Side-chain choices in a minibinder for phosphoribosyl-AMP cyclohydrolase

The target, from Sulfurisphaera tokodaii phosphoribosyl-AMP cyclohydrolase: MKLSENEASKLIEKLWFRHTDSTIIAVLQDYKTKEVLMVGHMNREAVFKTLTTGYVHFWSLSRKKLWLKGETSGHFQLVEDFKIDCDGDAMVFLVKSVGPVCHTGNRSCFYRNFSDLI

The starting binder, 65 residues long: SLGNVPFSEADEALLRELRELLRRAKARGREEEAAREIARRLRRHFPGESEKFWEMMYRVLEVLQ

Backbone model:
């Protein structure tokens, strides 16, 4: 799914970039299973590129840098749909994943259960 | 703005090759392996040229859409 630049700009006007480095929270969810895959941050440019290219981009708080998810690993995330929360400070992206989402090789970054921790 | 990045004849030839590589891999369910290899090749071809790297990556990945 891709938006035009005009559509993306209009949508971005509805967002509240209230978090660190002027970001929103971005949740990735599998488009078929609805499994939560990872959580990251998006600044205005990350959202714009994600919406206009159809590939997930994040803002790295630690590196102070925009990055295309998968640009090193090949584990790209294709946007199928998205939703904006009621305050406009978070988004959920329904994605089709190329390979595992997590750098550990797991399908989801949320693979540690409480039983694995005790 | 990224759609206006100029590509040389060599760049266009690489793009055609990588799109075909990914298309064949997709048909065989091996797109993860191919995408990883494509990312490596593009990083070597465009060292330190993130705009060209991203633009060509987007054009290759269109095969998956």
């Amino acid at each position: 799914m891709k938006l035009s630049e005009n559509e993306a700009s209009k949508l971005i006007e509805k967002l509240w970039f209230r978090h660190t480095d002027s970001t929103i929270i971005a949740v990735l969810q599998d488009y078929k299973t609805k499994e939560v895959l990872m959580v990251g941050h998006m600044n205005r440019e990350a959202v714009f590129k994600t919406l206009t290219t159809g590939y997930v981009h994040f803002w790295s708080l630690s590196r102070k840098k925009l990055w295309l998810k998968g640009e090193t690993s090949g584990h790209f995330q294709l946007v199928e749909d998205f939703k904006i929360d009621c305050d406009g400070d978070a988004m959920v992206f329904l994605v089709k994943s190329v390979g595992p989402v997590c750098h550990t090789g797991n399908r989801s970054c949320f693979y540690r259960n409480f039983s694995d921790l005790i | 703005s990224l759609g206006n990045v100029p590509f040389s004849e060599a760049d266009e030839a690489l793009l055609r090759e990588l799109r075909e590589l990914l298309r064949r891999a997709k048909a065989r369910g091996r797109e993860e392996e191919a995408a990883r290899e494509i990312a490596r090749r593009l990083r070597r071809h465009f060292p330190g040229e993130s705009e060209k790297f991203w633009e060509m990556m987007y054009r290759v990945l269109e095969v998956l859409q």

The site combines a target loop running from G70 to F76 with strand residues H57, L66, W67 and L68 and nearby K49, T53 and Y55. It offers aromatic and aliphatic surfaces alongside the negative charge of E71. The binder's second helix lies mainly against the loop, while its third helix spans the strands and reaches target Y55.

All structures and binding effects described here are computed predictions, however plausible, and none is measured. Each variant is compared with the baseline, the best design up to that point.

1. What does L64→M do at the end of the binder's third helix? Prediction: the modelled interaction is essentially unchanged. Leucine only grazes target L78, K96 and V98, and methionine is similarly loose against Y55, L78 and V98. Either hydrophobic side chain seems adequate here, and the baseline keeps L64.

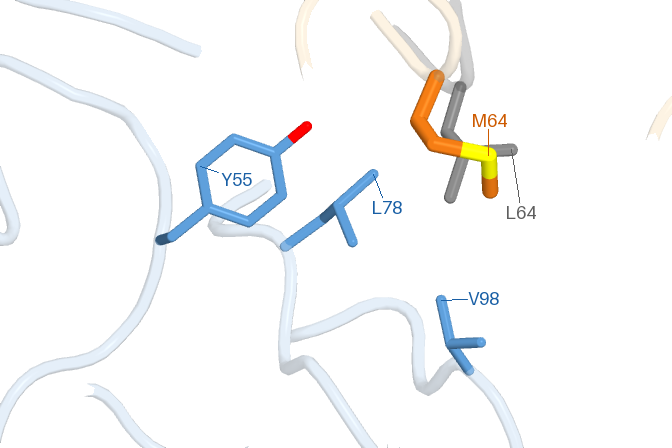
Binder L64→M, with the old side chain in gray, the new one in orange and target Y55, L78 and V98 in blue. Only one of the repeated predictions is pictured each time, with dashes for its possible hydrogen bonds; the text goes by what most predictions agree on, which may be fewer bonds.

2. Does R36→K, in the second helix, make a difference? Prediction: affinity is expected to stay about level. Arginine rests against target S73, whereas lysine keeps the positive charge but only brushes S73 and G74. That packing appears to contribute little. R36 stays.

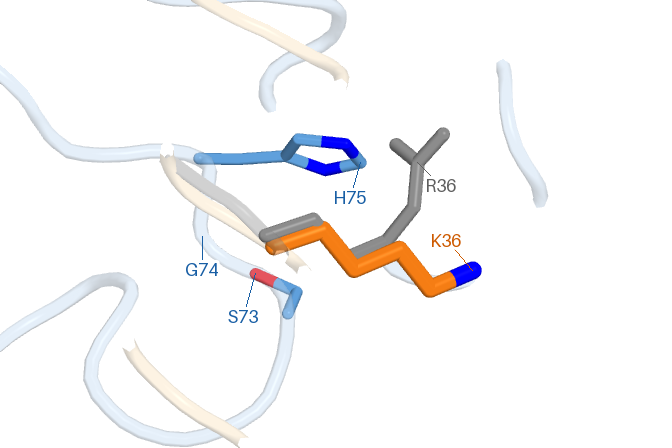
Binder R36→K beside target S73, G74 and H75.

3. How does the binder respond to L64→I? Prediction: the predicted effect is neutral. Isoleucine branches closer to the backbone than leucine, yet makes the same glancing contacts with target L78, K96 and V98. Exact shape seems unimportant here, and the baseline is unchanged.

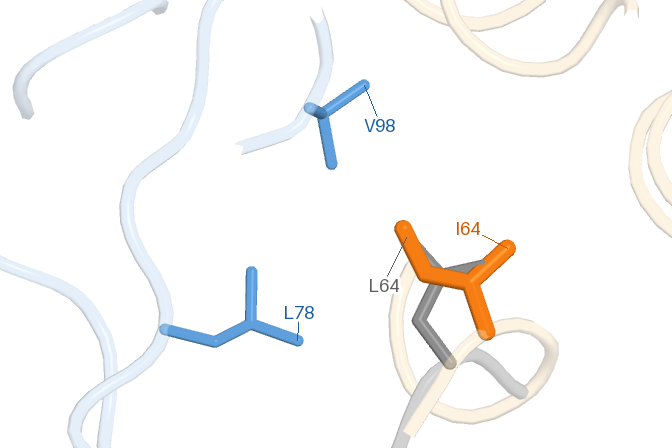
Binder L64→I near target L78 and V98.

4. What follows from L61→Y in the third helix? Prediction: the substitution is expected to reduce affinity. Leucine packs against target Y55 and F76 and has a backbone hydrogen bond with Y55. The tyrosine variant cannot be placed reliably, so crowding by its larger ring is only a possible explanation. L61 remains.

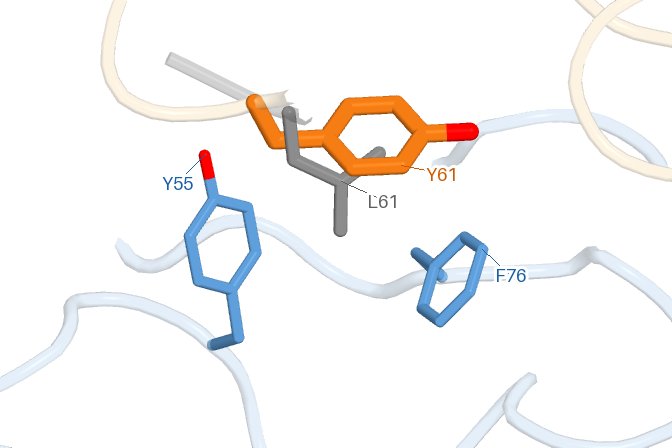
Binder L61→Y overlaid on the baseline pose, with target Y55 and F76.

5. And L61→W at the same position? Prediction: this is expected to hurt as well. No dependable arrangement emerges to show how tryptophan would meet target Y55 and F76. The two aromatic variants suggest that the space leucine occupies does not readily take a ring, and leucine is retained.

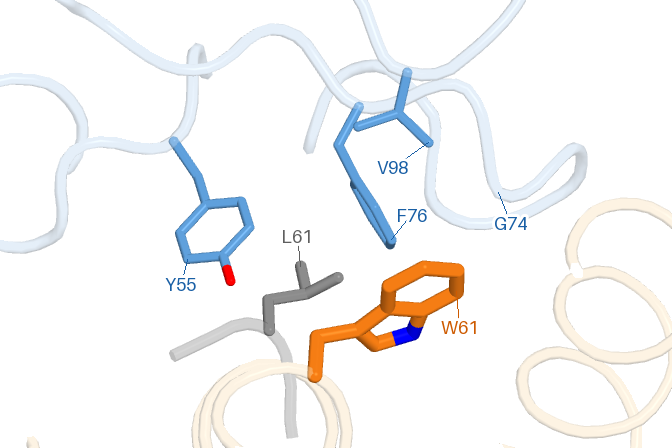
Binder L61→W among target Y55, G74, F76 and V98.

6. What happens with L2→Y in the binder's opening loop? Prediction: the complex is predicted to be about as stable as before. Leucine's packing against target K49 gives way to a backbone hydrogen bond with target E5. These contacts may offset each other, or neither may matter much. The baseline keeps L2.

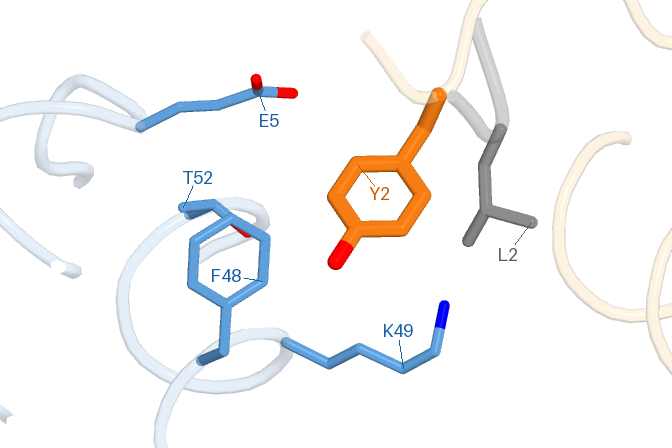
Binder L2→Y with target E5, F48, K49 and T52.

7. How does a positive charge, introduced by L64→K, affect things? Prediction: it is predicted to destabilize the complex greatly. Leucine lies at the fringe of target L78, K96 and V98, while the lysine variant has no trustworthy placement. A charge near hydrophobic side chains and another lysine could be unfavorable, which fits the tolerance of methionine and isoleucine. L64 stays.

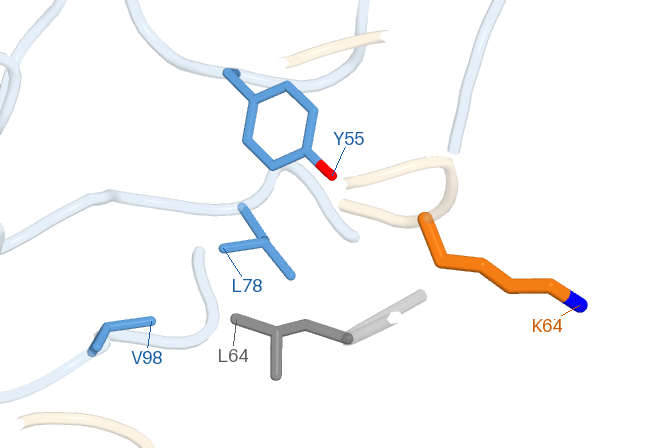
Binder L64→K superimposed on the baseline pose, near target Y55, L78 and V98.

8. What about L64→G? Prediction: the modelled interaction gets weaker. Glycine has no side chain to continue leucine's light contacts, and the variant's position on the target is uncertain. Lost hydrophobic cover or a more flexible helix end could be responsible. Leucine again remains.

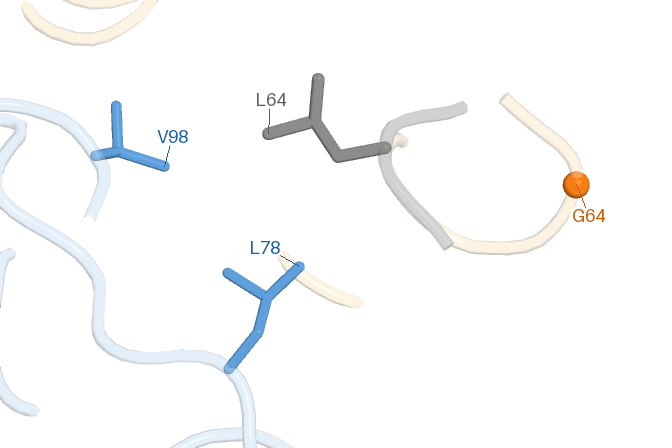
Binder L64→G laid over the baseline pose, with target L78 and V98.

9. What is the effect of Y58→S, midway along the third helix? Prediction: the predicted effect is negative. Tyrosine lies against target T53, H57 and L68 and hydrogen-bonds to H57. Serine keeps a hydroxyl but is probably too short to do either job, although no reliable structure confirms this. Y58 is kept.

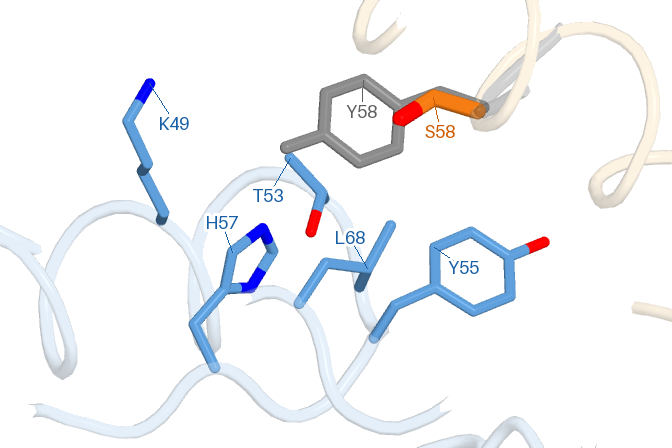
Binder Y58→S overlaid on the baseline pose, with target K49, T53, Y55, H57 and L68.

10. Does S50→Q, early in the third helix, change anything? Prediction: it is expected to enhance affinity greatly. Serine has no lasting contact with the target, while the longer glutamine just reaches target L66. So light a touch does not explain so large an effect, though glutamine's greater preference for helices may contribute. Q50 joins the baseline.

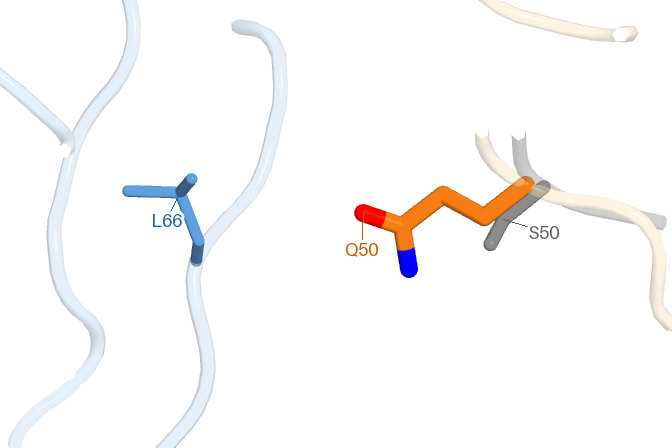
Binder S50→Q beside target L66.

11. How does W54→Y fare, one helical turn further on? Prediction: it is predicted to destabilize the complex. Tryptophan spreads across target K49, H57, L66, W67 and L68 and hydrogen-bonds to E71. Tyrosine bonds to E71 and the L68 backbone, but packs only against those residues. Elsewhere, binder Q65 shifts its hydrogen bond from target Y55 to the T53 backbone, and binder A35 and Y58 lose some packing. The new bonds apparently do not repay these losses, so W54 stays.

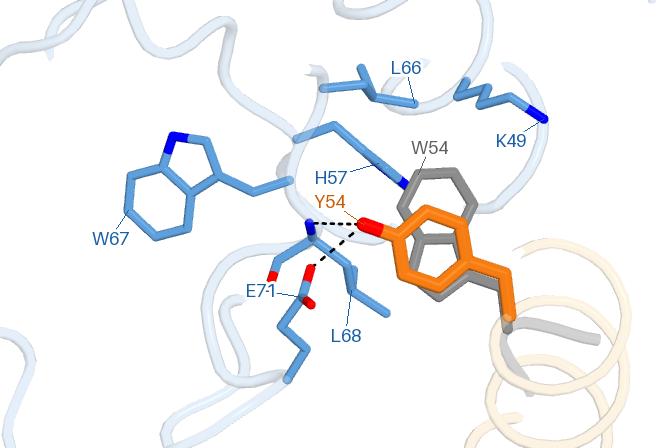
Binder W54→Y against target K49, H57, L66, W67, L68 and E71.

12. What comes of Q50→E, which exchanges an amide for a carboxylate? Prediction: the substitution is expected to hurt. Where glutamine skims target L66, glutamate puts a negative charge close to target E71. Binder R43 also loses its hydrogen bond to the E71 backbone. Since glutamine and glutamate are similar in size, repulsion is the likely cause. Q50 is retained.

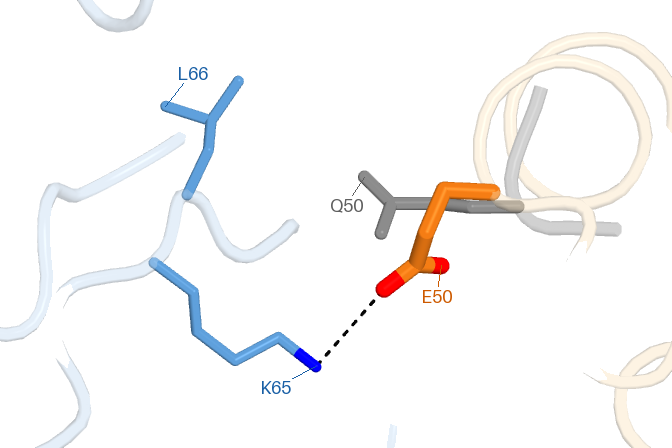
Binder Q50→E near target K65 and L66.

13. What does E32→F do in the second helix? Prediction: the modelled interaction weakens. Glutamate hydrogen-bonds to target H75 and packs against H75 and G99. Phenylalanine extends that packing to V98 and P100 but cannot make the bond, and binder A35 loses its packing on target G74. The polar partnership seems worth more than added nonpolar contact. E32 stays.

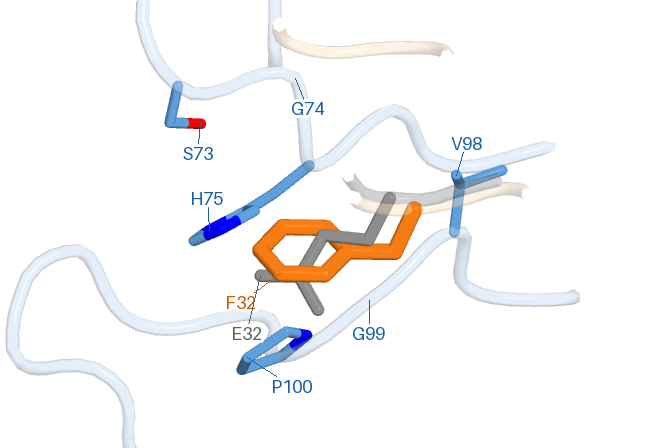
Binder E32→F with target S73, G74, H75, V98, G99 and P100.

14. Does L18→S, in the first helix, matter? Prediction: it is expected to help. Neither residue makes sustained contact with the target, and binder A35 even loses its packing against target G74. The contacts do not explain this result, though an indirect change in how the helices settle is possible. S18 is carried forward with Q50.

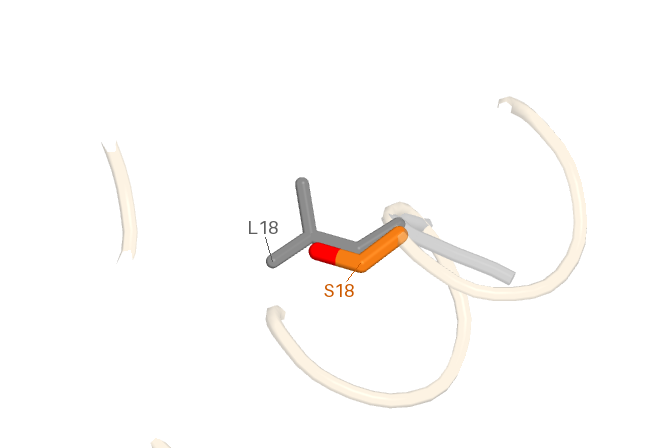
Binder L18→S, with no target residue close enough to be drawn.

15. Where does L61→G leave the complex? Prediction: the predicted effect is strongly negative. Glycine removes the side chain that lies against target Y55 and F76, and no convincing bound arrangement is found. An unfilled hydrophobic space and a less stable helix are both plausible costs. The baseline keeps L61.

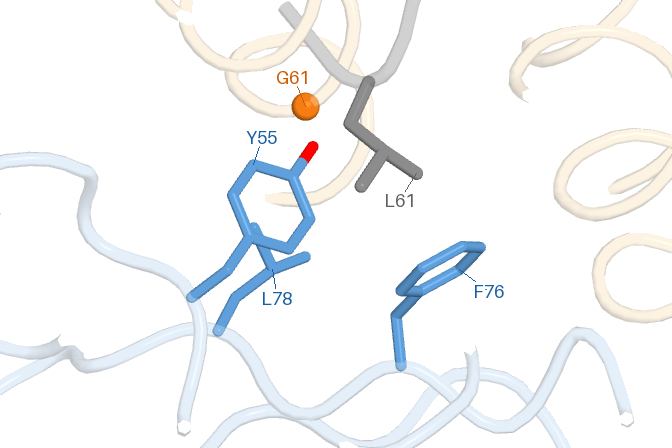
Binder L61→G superimposed on the baseline pose, with target Y55, F76 and L78.

16. How does A39→V play out in the second helix? Prediction: it is predicted to stabilize the complex. Alanine hardly reaches target E71 and F76, whereas valine packs against both and against T72, suggesting that its extra methyl groups fill spare room. Target E71 also gains a hydrogen bond from binder Q50 and packing from binder W54, and binder A35 returns to target G74. These gains seem to outweigh contacts lost at target S73 and Y55. V39 enters the baseline.

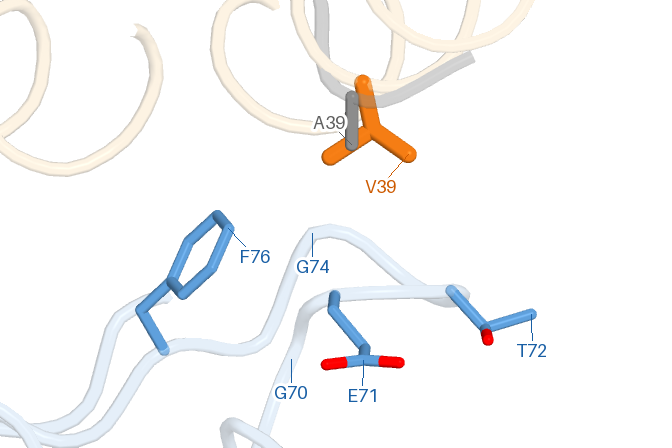
Binder A39→V beside target G70, E71, T72, G74 and F76.

17. What is the result of W54→R? Prediction: little change in affinity is expected. Tryptophan's broad packing is replaced by a salt bridge with target E71 and a hydrogen bond to the target L66 backbone. Charge pairing may compensate for the lost surface in a way that neutral tyrosine cannot. The baseline retains W54.

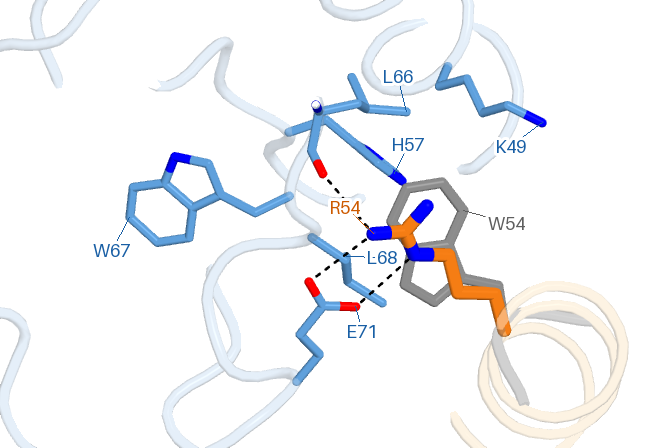
Binder W54→R among target K49, H57, L66, W67, L68 and E71.

18. What about F53→G, next door in the third helix? Prediction: it is expected to reduce affinity. Phenylalanine leans on target E71, while glycine makes no persistent contact. Binder R43 loses its salt bridge and backbone hydrogen bond with E71, and binder Q50 loses its bond too. Despite new contacts at target T72 and Y55, the ring seems needed to support this polar network, directly or by steadying the helix. F53 stays.

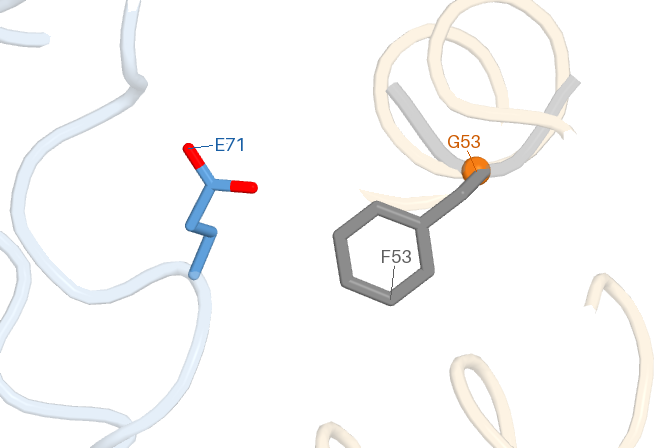
Binder F53→G next to target E71.

19. How does L61→V compare? Prediction: the modelled interaction gets much weaker. Valine still packs against target Y55 and F76, but the backbone hydrogen bond with Y55 passes to binder E62. Binder A35 loses its packing on target F76, and binder Q50 and Q65 lose hydrogen bonds to target E71 and T53, respectively. The shorter, β-branched side chain may change how the whole helix sits. L61 is kept.

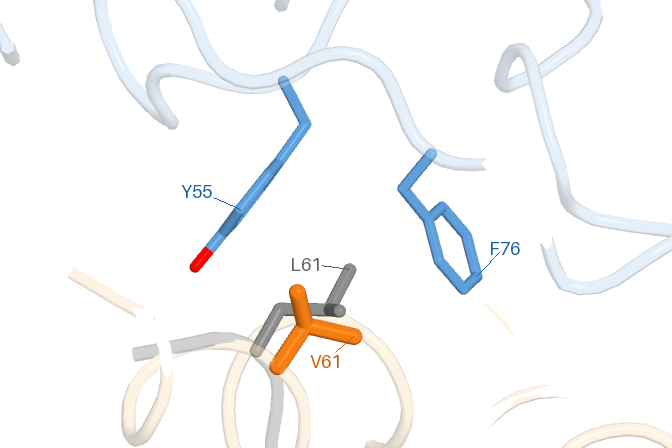
Binder L61→V against target Y55 and F76.

The best design overall carries L18→S/A39→V/S50→Q and is predicted to bind far more strongly than the start, with a confidently modelled interface.

Its sequence: SLGNVPFSEADEALLRESRELLRRAKARGREEEAAREIVRRLRRHFPGEQEKFWEMMYRVLEVLQ

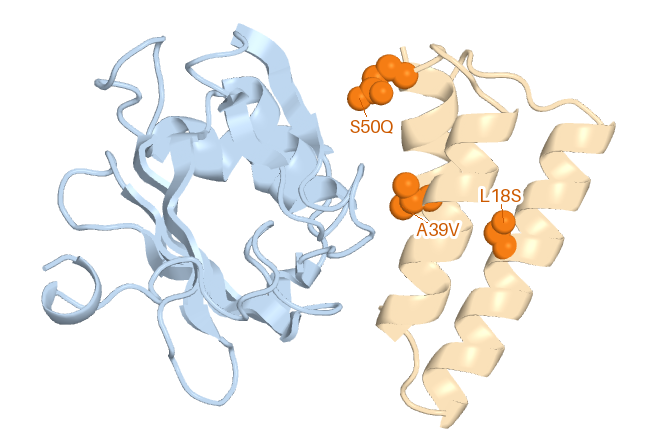
The whole final complex, with the target in pale blue, the binder in pale orange and the side chains from L18→S/A39→V/S50→Q as orange spheres.

For this target, the predictions favor closely fitted hydrophobic packing around its Y55 and F76. Binder A35, V39, M57 and L61 all meet F76, and size matters: valine is preferred to alanine at 39, while leucine at 61 is preferred to both smaller and aromatic residues. Binder Y58 supplies a ring and a hydrogen bond at target H57, and binder Q65 lies against target Y55 and L78 while bonding to the T53 backbone.

They also favor surrounding target E71 with hydrogen-bond donors and positive charge, supplied by binder R43 and Q50, with the F53 ring alongside. Binder position 54 can offer either tryptophan's broad surface or arginine's salt bridge. At the edges, the binder does best with glutamate at 32 facing target H75, and leucine, isoleucine or methionine at 64. Serine is favored at 18 for reasons the contacts leave open, and positions 2 and 36 tolerate the alternatives tried.

The predictions argue against a negative charge at binder position 50, lysine at 64, phenylalanine at 32, tyrosine at 54, serine at 58, valine or a large ring at 61, and glycine at 53, 61 or 64.